# Minibinder mutations against a Rhodovulum DUF3168 protein

A tryptophan in a glycine-rich loop is the most distinctive residue of this site on the DUF3168 domain-containing protein from Rhodovulum. Beside it lie strands that mix aromatic and charged side chains. All structures and binding outcomes here are computed, with no experimental measurement behind them.

Target sequence: MFASKAIRHAIADLLEAAEISVDTPAGRLPVTILRSPPSGGWVKDDALPGIYMYLRREEIRPASMTRSARTITMDLILEARGADAEDQLDDMQRAVERSIAASANLGGLVMEIRPVDAEIHLERGSVIFGARRLSWSVRVEVPRADPSL

Starting binder, 67 residues: SLRKLIKKELKVFKEYAPTEILREQYKNRVKKFKEAKTEEDLHQVKHRINVDSWFSDELQEKIKKVN

This is the structural model for those sequences.
């Protein structure tokens, strides 16, 4: 499997297996996991709270004559809505970071995975529309002739 | 007004959307903006424009300057 595809699927499988949920005044809500940005650009209301992911950047450098080192920036987008959107996003971020940290480099699939950045957006209408972009640096080394994991 | 701000953001989004994914997102946001009937609809459109801009550092910086 191509390296970036394998990494994206491993993160999605990890987060789905964690069965992430958040407490709200209306009860405990499951967090929806999507393996790619939603088609058409909207996350429907009943898909919130939710997480989706995409590759934003891949840097490729020689490691040797036959292998390349790849540093991949993976973005996880957390979204929540409601008066308590910030608390939901905090709980989601904690759960994601704990799950990835406990994964031991995605079960040894990668050489390193670490958090590098978090961006925040809050849109304050009659309710809060909140989102966070959590960026992860992922390092792998693969054959130049076949960049698979 | 909220409508004027969204129009300004959409103009920037159109100008600085370098990939096919971002151009498709732009088309969808214009459609949703035209369909928006309530202030809450407009806040949803504005939220989505800003989150979509995260795909590109340049677009994100330009959108931030509008706000």
């Amino acid at each position: 499997m191509f390296a970036s595809k394998a990494i994206r699927h491993a993160i999605a499988d990890l987060l789905e297996a964690a069965e992430i949920s958040v407490d709200t005044p209306a009860g405990r809500l499951p967090v929806t996991i999507l393996r790619s940005p939603p088609s058409g650009g909207w996350v429907k209301d009943d898909a919130l709270p939710g997480i989706y992911m995409y590759l934003r950047r891949e840097e490729i450098r020689p490691a040797s004559m036959t292998r390349s080192a790849r540093t991949i920036t993976m973005d996880l987008i957390l979204e929540a809505r409601g008066a308590d959107a910030e608390d939901q996003l905090d709980d989601m971020q904690r759960a994601v970071e704990r799950s990835i940290a406990a994964s031991a480099n995605l079960g040894g699939l990668v050489m390193e995975i670490r958090p590098v950045d978090a961006e925040i957006h809050l849109e304050r209408g009659s309710v809060i529309f909140g989102a966070r972009r959590l960026s992860w640096s992922v390092r792998v080394e693969v054959p130049r002739a076949d960049p698979s994991l | 007004s909220l409508r004027k701000l969204i129009k300004k953001e959409l103009k920037v989004f159109k100008e600085y959307a370098p990939t096919e994914i971002l151009r498709e997102q732009y088309k969808n946001r214009v459609k949703k903006f035209k369909e928006a009937k309530t202030e809450e609809d407009l806040h949803q459109v504005k939220h989505r424009i800003n989150v979509d801009s995260w795909f590109s550092d340049e677009l994100q910086e330009k959108i931030k300057k509008v706000n």

The binder meets the site mainly through helix 3, with helix 2 near the loop bearing target W42. Mutations are always in the binder, and each design is compared with its parent, the best design up to that point.

## Design 1: D52E, W54S

The D52E, W54S variant is predicted to bind far more weakly than the parent, which is retained. Binder W54, in helix 3, lies across target I77, E119, I120, H121, A131, R132 and R133, while D52 has no steady contact. The variant cannot be placed confidently on the target. Serine probably leaves this broad surface uncovered, although D52E may contribute.

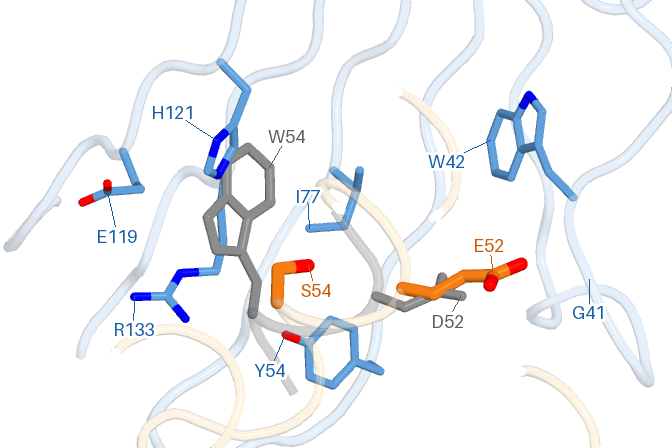
W54S and D52E near target W42, I77, E119, H121 and R133, with old side chains gray, new ones orange and target residues blue. The close-ups each come from a single predicted structure, whose polar contacts are dashed; the discussion ignores those that don't recur across predictions.

## Design 2: N28Y, R29Y, Q60K

With N28Y, R29Y and Q60K, predicted binding stays level, and the parent stands. In helix 2, Y28 trades a hydrogen bond to the target G40 backbone for one to W42, and Y29 has no steady contact. In helix 4, K60 replaces a hydrogen bond to target E119 with a salt bridge but sits near the positive R133, so attraction and repulsion may cancel.

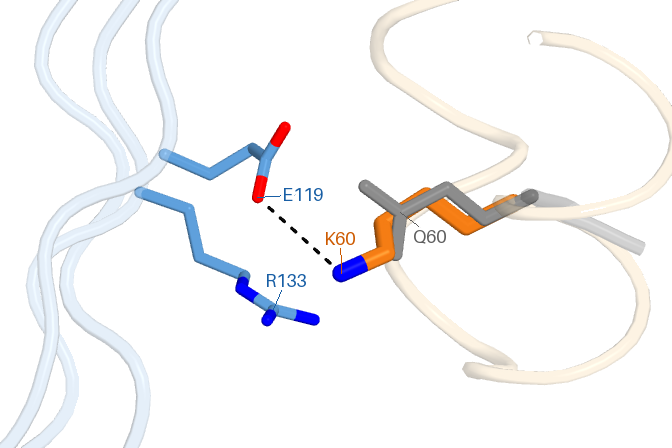
Q60K beside target E119 and R133.

## Design 3: Q25N, N50I

Q25N with N50I seems to help predicted binding, and this design becomes the parent. N25, in helix 2, now grazes target G40 and G41. I50, in helix 3, rests against target H121 as the asparagine did. A nonpolar side chain may cover that ring at a lower desolvation cost, but neither mutation is tested alone.

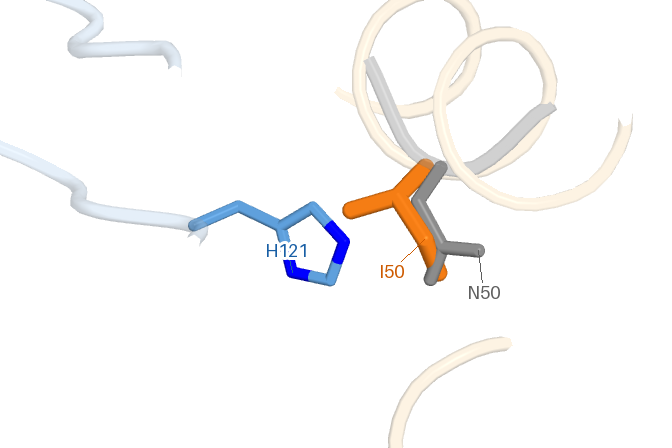
N50I beside target H121.

## Design 4: K46I, H47F, F55V

For modelled binding, K46I, H47F and F55V are together inconsequential, and none is kept. All lie in helix 3. F47 gives up histidine's hydrogen bond to target E79 but packs against E79 and H121 as well as E123 and F129 to A131. I46 still touches target E123, and V55 keeps target Y54 while losing P37. Gains and losses may offset.

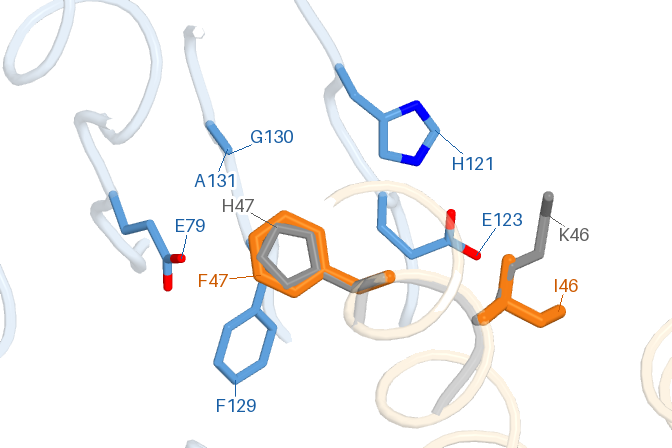
H47F and K46I near target E79, H121, E123 and F129.

## Design 5: R29S, D52Q, W54M

The prediction for R29S, D52Q and W54M is impaired binding, so the parent remains. M54 holds only target R133, losing the rest of tryptophan's footprint, and S29 loses a hydrogen bond to the target G40 backbone. Q52 gains one to G41, evidently without compensating. Hydrophobicity alone appears a poor substitute for a wide, flat ring.

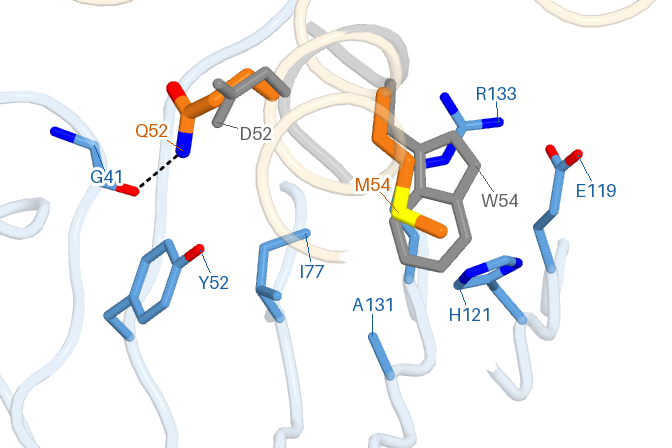
W54M and D52Q near target G41, E119, H121 and R133.

## Design 6: K4E, E9M, V12T, H47F

The variant carrying K4E, E9M, V12T and H47F is expected to bind more tightly and becomes the parent. The helix 1 positions make no steady target contact before or after. F47 again exchanges the target E79 hydrogen bond for broader packing, and binder K46 regains a salt bridge to target E123. Since H47F brought no net gain in design 4, it cannot take sole credit.

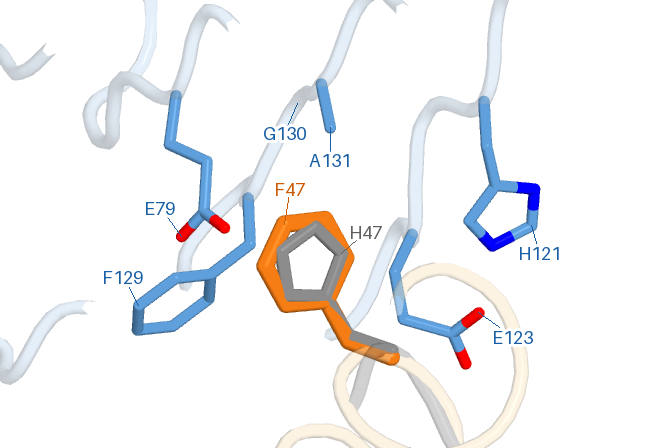
H47F among target E79, H121, E123, F129, G130 and A131.

## Design 7: F55Q

Given F55Q alone, predicted binding rises, and the mutation is carried forward. Both side chains pack against target Y54. Meanwhile binder Q60 gains a hydrogen bond to target R133, and binder D57 loses its salt bridge there. Glutamine may suit a partly exposed edge, but the contacts do not clearly explain the gain.

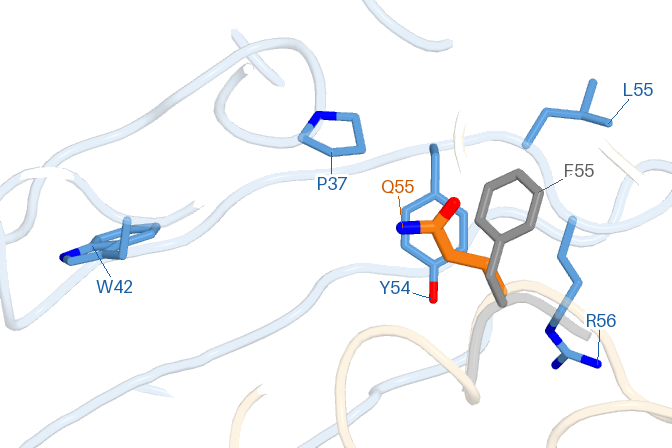
F55Q near target P37, Y54 and R56.

## Design 8: E40R, Q44A, F47A, V51L

In the model, E40R, Q44A, F47A and V51L appear to hurt binding, and all are dropped. Along helix 3, A44 loses target F129 and A47 keeps only E123 and F129, although L51 spreads onto E79, H121 and F129. R40 abandons hydrogen bonds to target S126 for a salt bridge to D45, close to the like-charged R81. Thinner packing and repulsion are both plausible causes.

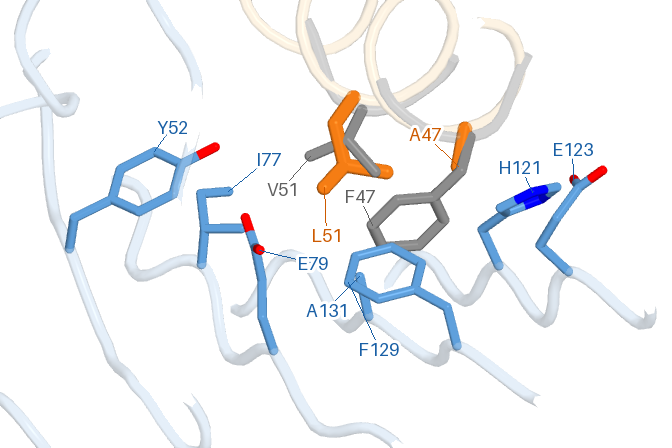
F47A and V51L near target E79, H121, F129 and A131.

## Design 9: R29I, E40T, D52N

R29I, E40T and D52N are jointly beneficial to predicted binding and form the new parent. T40 keeps a hydrogen bond to target S126 and adds packing on F129, while I29 only brushes W42. N52, unlike the aspartate, hydrogen-bonds to the target G41 backbone, and binder N25 now does too. Neutral amides can donate to exposed backbone carbonyls, which may explain part of the gain.

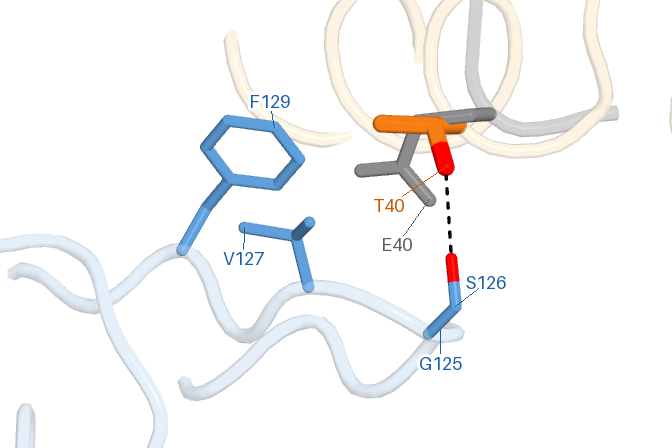
E40T beside target G125, S126, V127 and F129.

## Design 10: Q44L, Q55N

The Q44L, Q55N variant and the parent are predicted to bind about equally, so the parent stays. L44 packs against target W42 and F129, and N55 against Y54, just as the glutamines did. These aromatic contacts seem to accept more than one side chain.

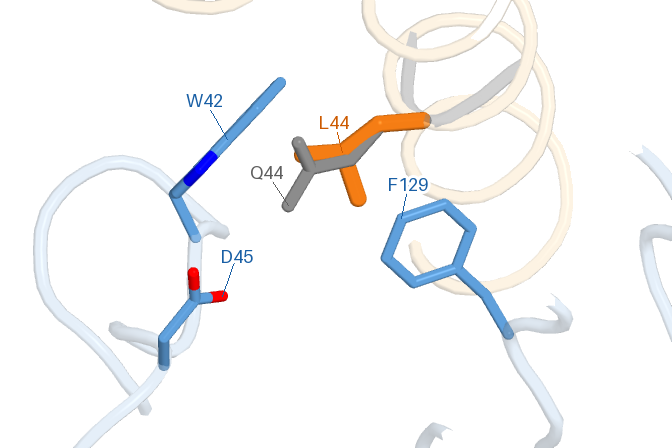
Q44L near target W42, D45 and F129.

## Design 11: V45S

Computed binding holds steady with V45S, which is not adopted. Valine and serine at this helix 3 position both only skim target W42, so there is probably little to gain or lose.

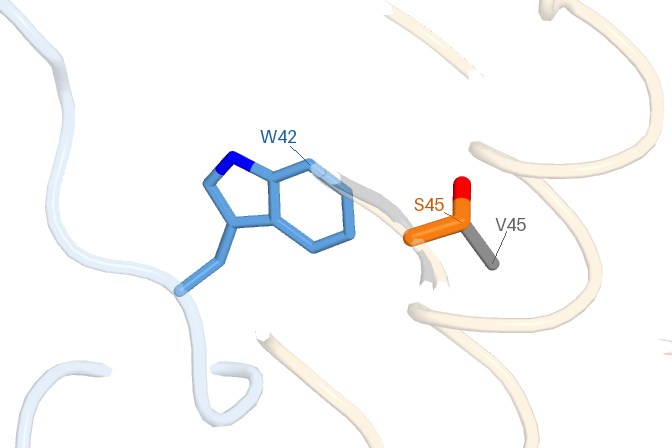
V45S near target W42.

## Design 12: T12V, T40V, D41E, F47H

T12V, T40V, D41E and F47H look neutral for predicted binding, leaving the parent in place. Positions 12 and 41 stay out of contact. V40 keeps its packing but loses the hydrogen bond to target S126, which binder E39 picks up. H47 recovers the target E79 hydrogen bond and releases H121, apparently a fair exchange.

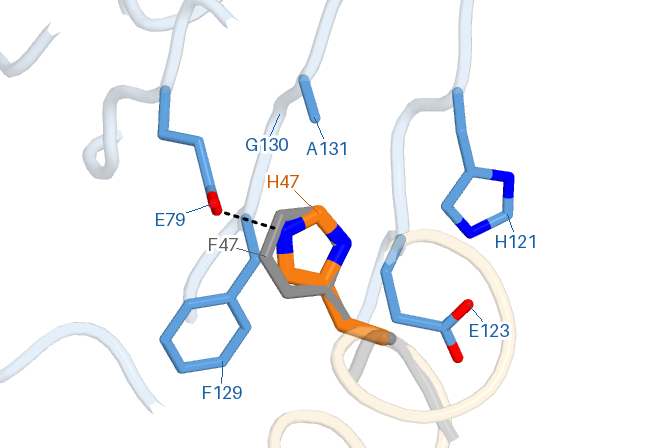
F47H among target E79, H121, E123 and F129.

## Design 13: H43R, Q44Y, K46N, W54N

H43R, Q44Y, K46N and W54N are together harmful to modelled binding and are discarded. R43 forms a salt bridge to target E123 as position 46 loses one, and Y44 adds a hydrogen bond to the V43 backbone. N54 keeps target H121 and R133 but leaves E119, I120, A131 and R132. The added polar contacts seemingly cannot replace the tryptophan's coverage.

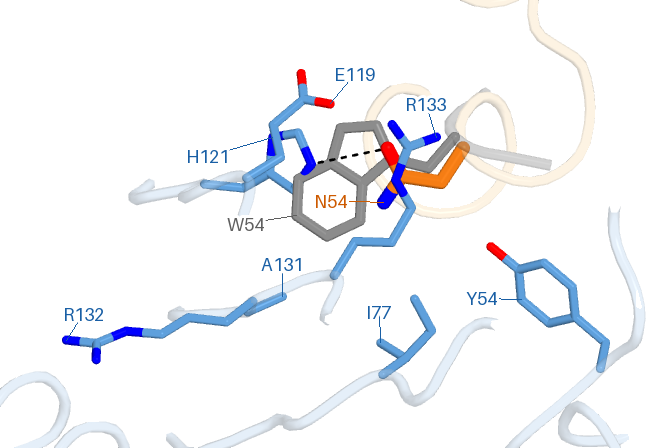
W54N near target E119, H121, A131, R132 and R133.

## Design 14: F47L, R48I, Q55E

The model gives essentially unaltered binding for F47L, R48I and Q55E, and the parent is retained. L47 still covers target E123 and F129 to A131, but not E79 or H121. I48 keeps target W42 while losing V43 and the E79 salt bridge, and E55 stays on Y54. That salt bridge appears dispensable here, though binder N28 and E39 gain contacts that could mask a cost.

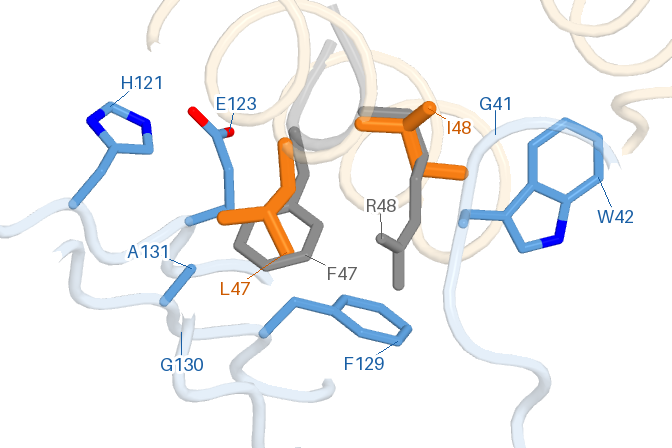
F47L and R48I near target W42, E123 and F129.

## Design 15: Q44H, F47H, Q55M, Q60N

The variant with Q44H, F47H, Q55M and Q60N is expected to bind much like the parent, which stands. H44 adds a hydrogen bond to target R81, H47 restores one to E79, and M55 stays against Y54. The shorter N60 loses its hydrogen bonds to target E119 and R133, perhaps balancing those gains.

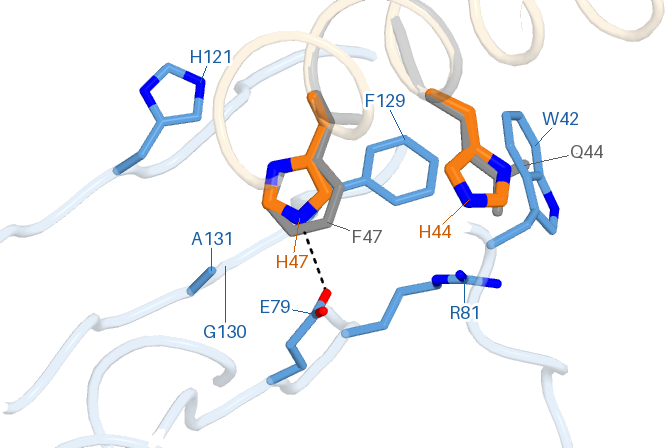
F47H and Q44H near target W42, E79, R81 and F129.

## Design 16: T40A

With T40A, predicted binding stays about level, and threonine is kept. Alanine loses the hydrogen bond to target S126 and makes only faint contact with V127 and F129. Threonine's own contacts therefore seem to contribute little.

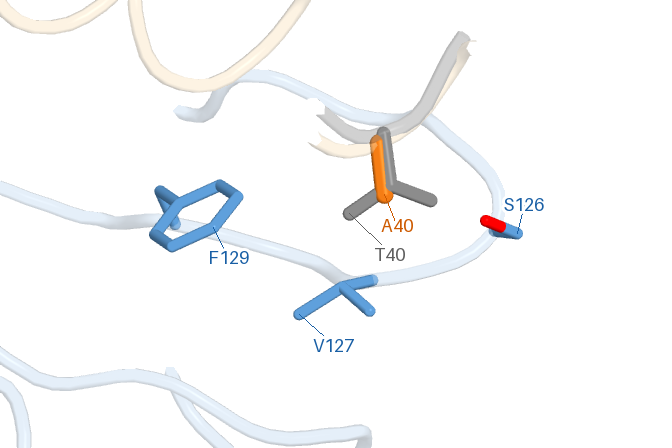
T40A beside target S126, V127 and F129.

## The final design

Design 9 is the best overall, with a confidently modelled interface and far better predicted binding than the start. It carries K4E, E9M, V12T, Q25N, R29I, E40T, H47F, N50I, D52N and F55Q.

Final sequence: SLRELIKKMLKTFKEYAPTEILRENYKNIVKKFKEAKTETDLHQVKFRIIVNSWQSDELQEKIKKVN

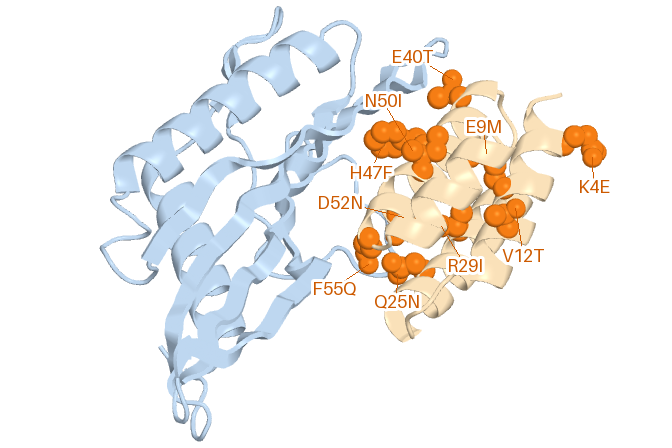
The final complex, with the target pale blue, the binder pale orange and side chains that differ from the start as orange spheres.

## What the predictions favor

The predictions favor helix 3 laid across the target's strands, with binder W54 covering E119 to H121 and A131 to R133. Every design that replaces this tryptophan fares worse, though always alongside other mutations. Position 47 suits a substantial side chain over target E123 and F129 to A131, whether phenylalanine, histidine or leucine.

Around this core, the best design places I50 on target H121 and the amides N25 and N52 on the G41 backbone, each introduced with other changes. Glutamine beats phenylalanine at position 55 in a direct comparison, and several other side chains appear tolerated there. Binder K46, R48, D57 and K64 pair with target E123, E79, R56 and E119, but none is shown to be essential. Positions 44 and 45 are permissive, and position 40 accepts small neutral residues.

The main thing to avoid is shrinking W54. Alanine at 47 and arginine at 40, near target R81, are also suspect, having appeared together in a design predicted to bind more weakly.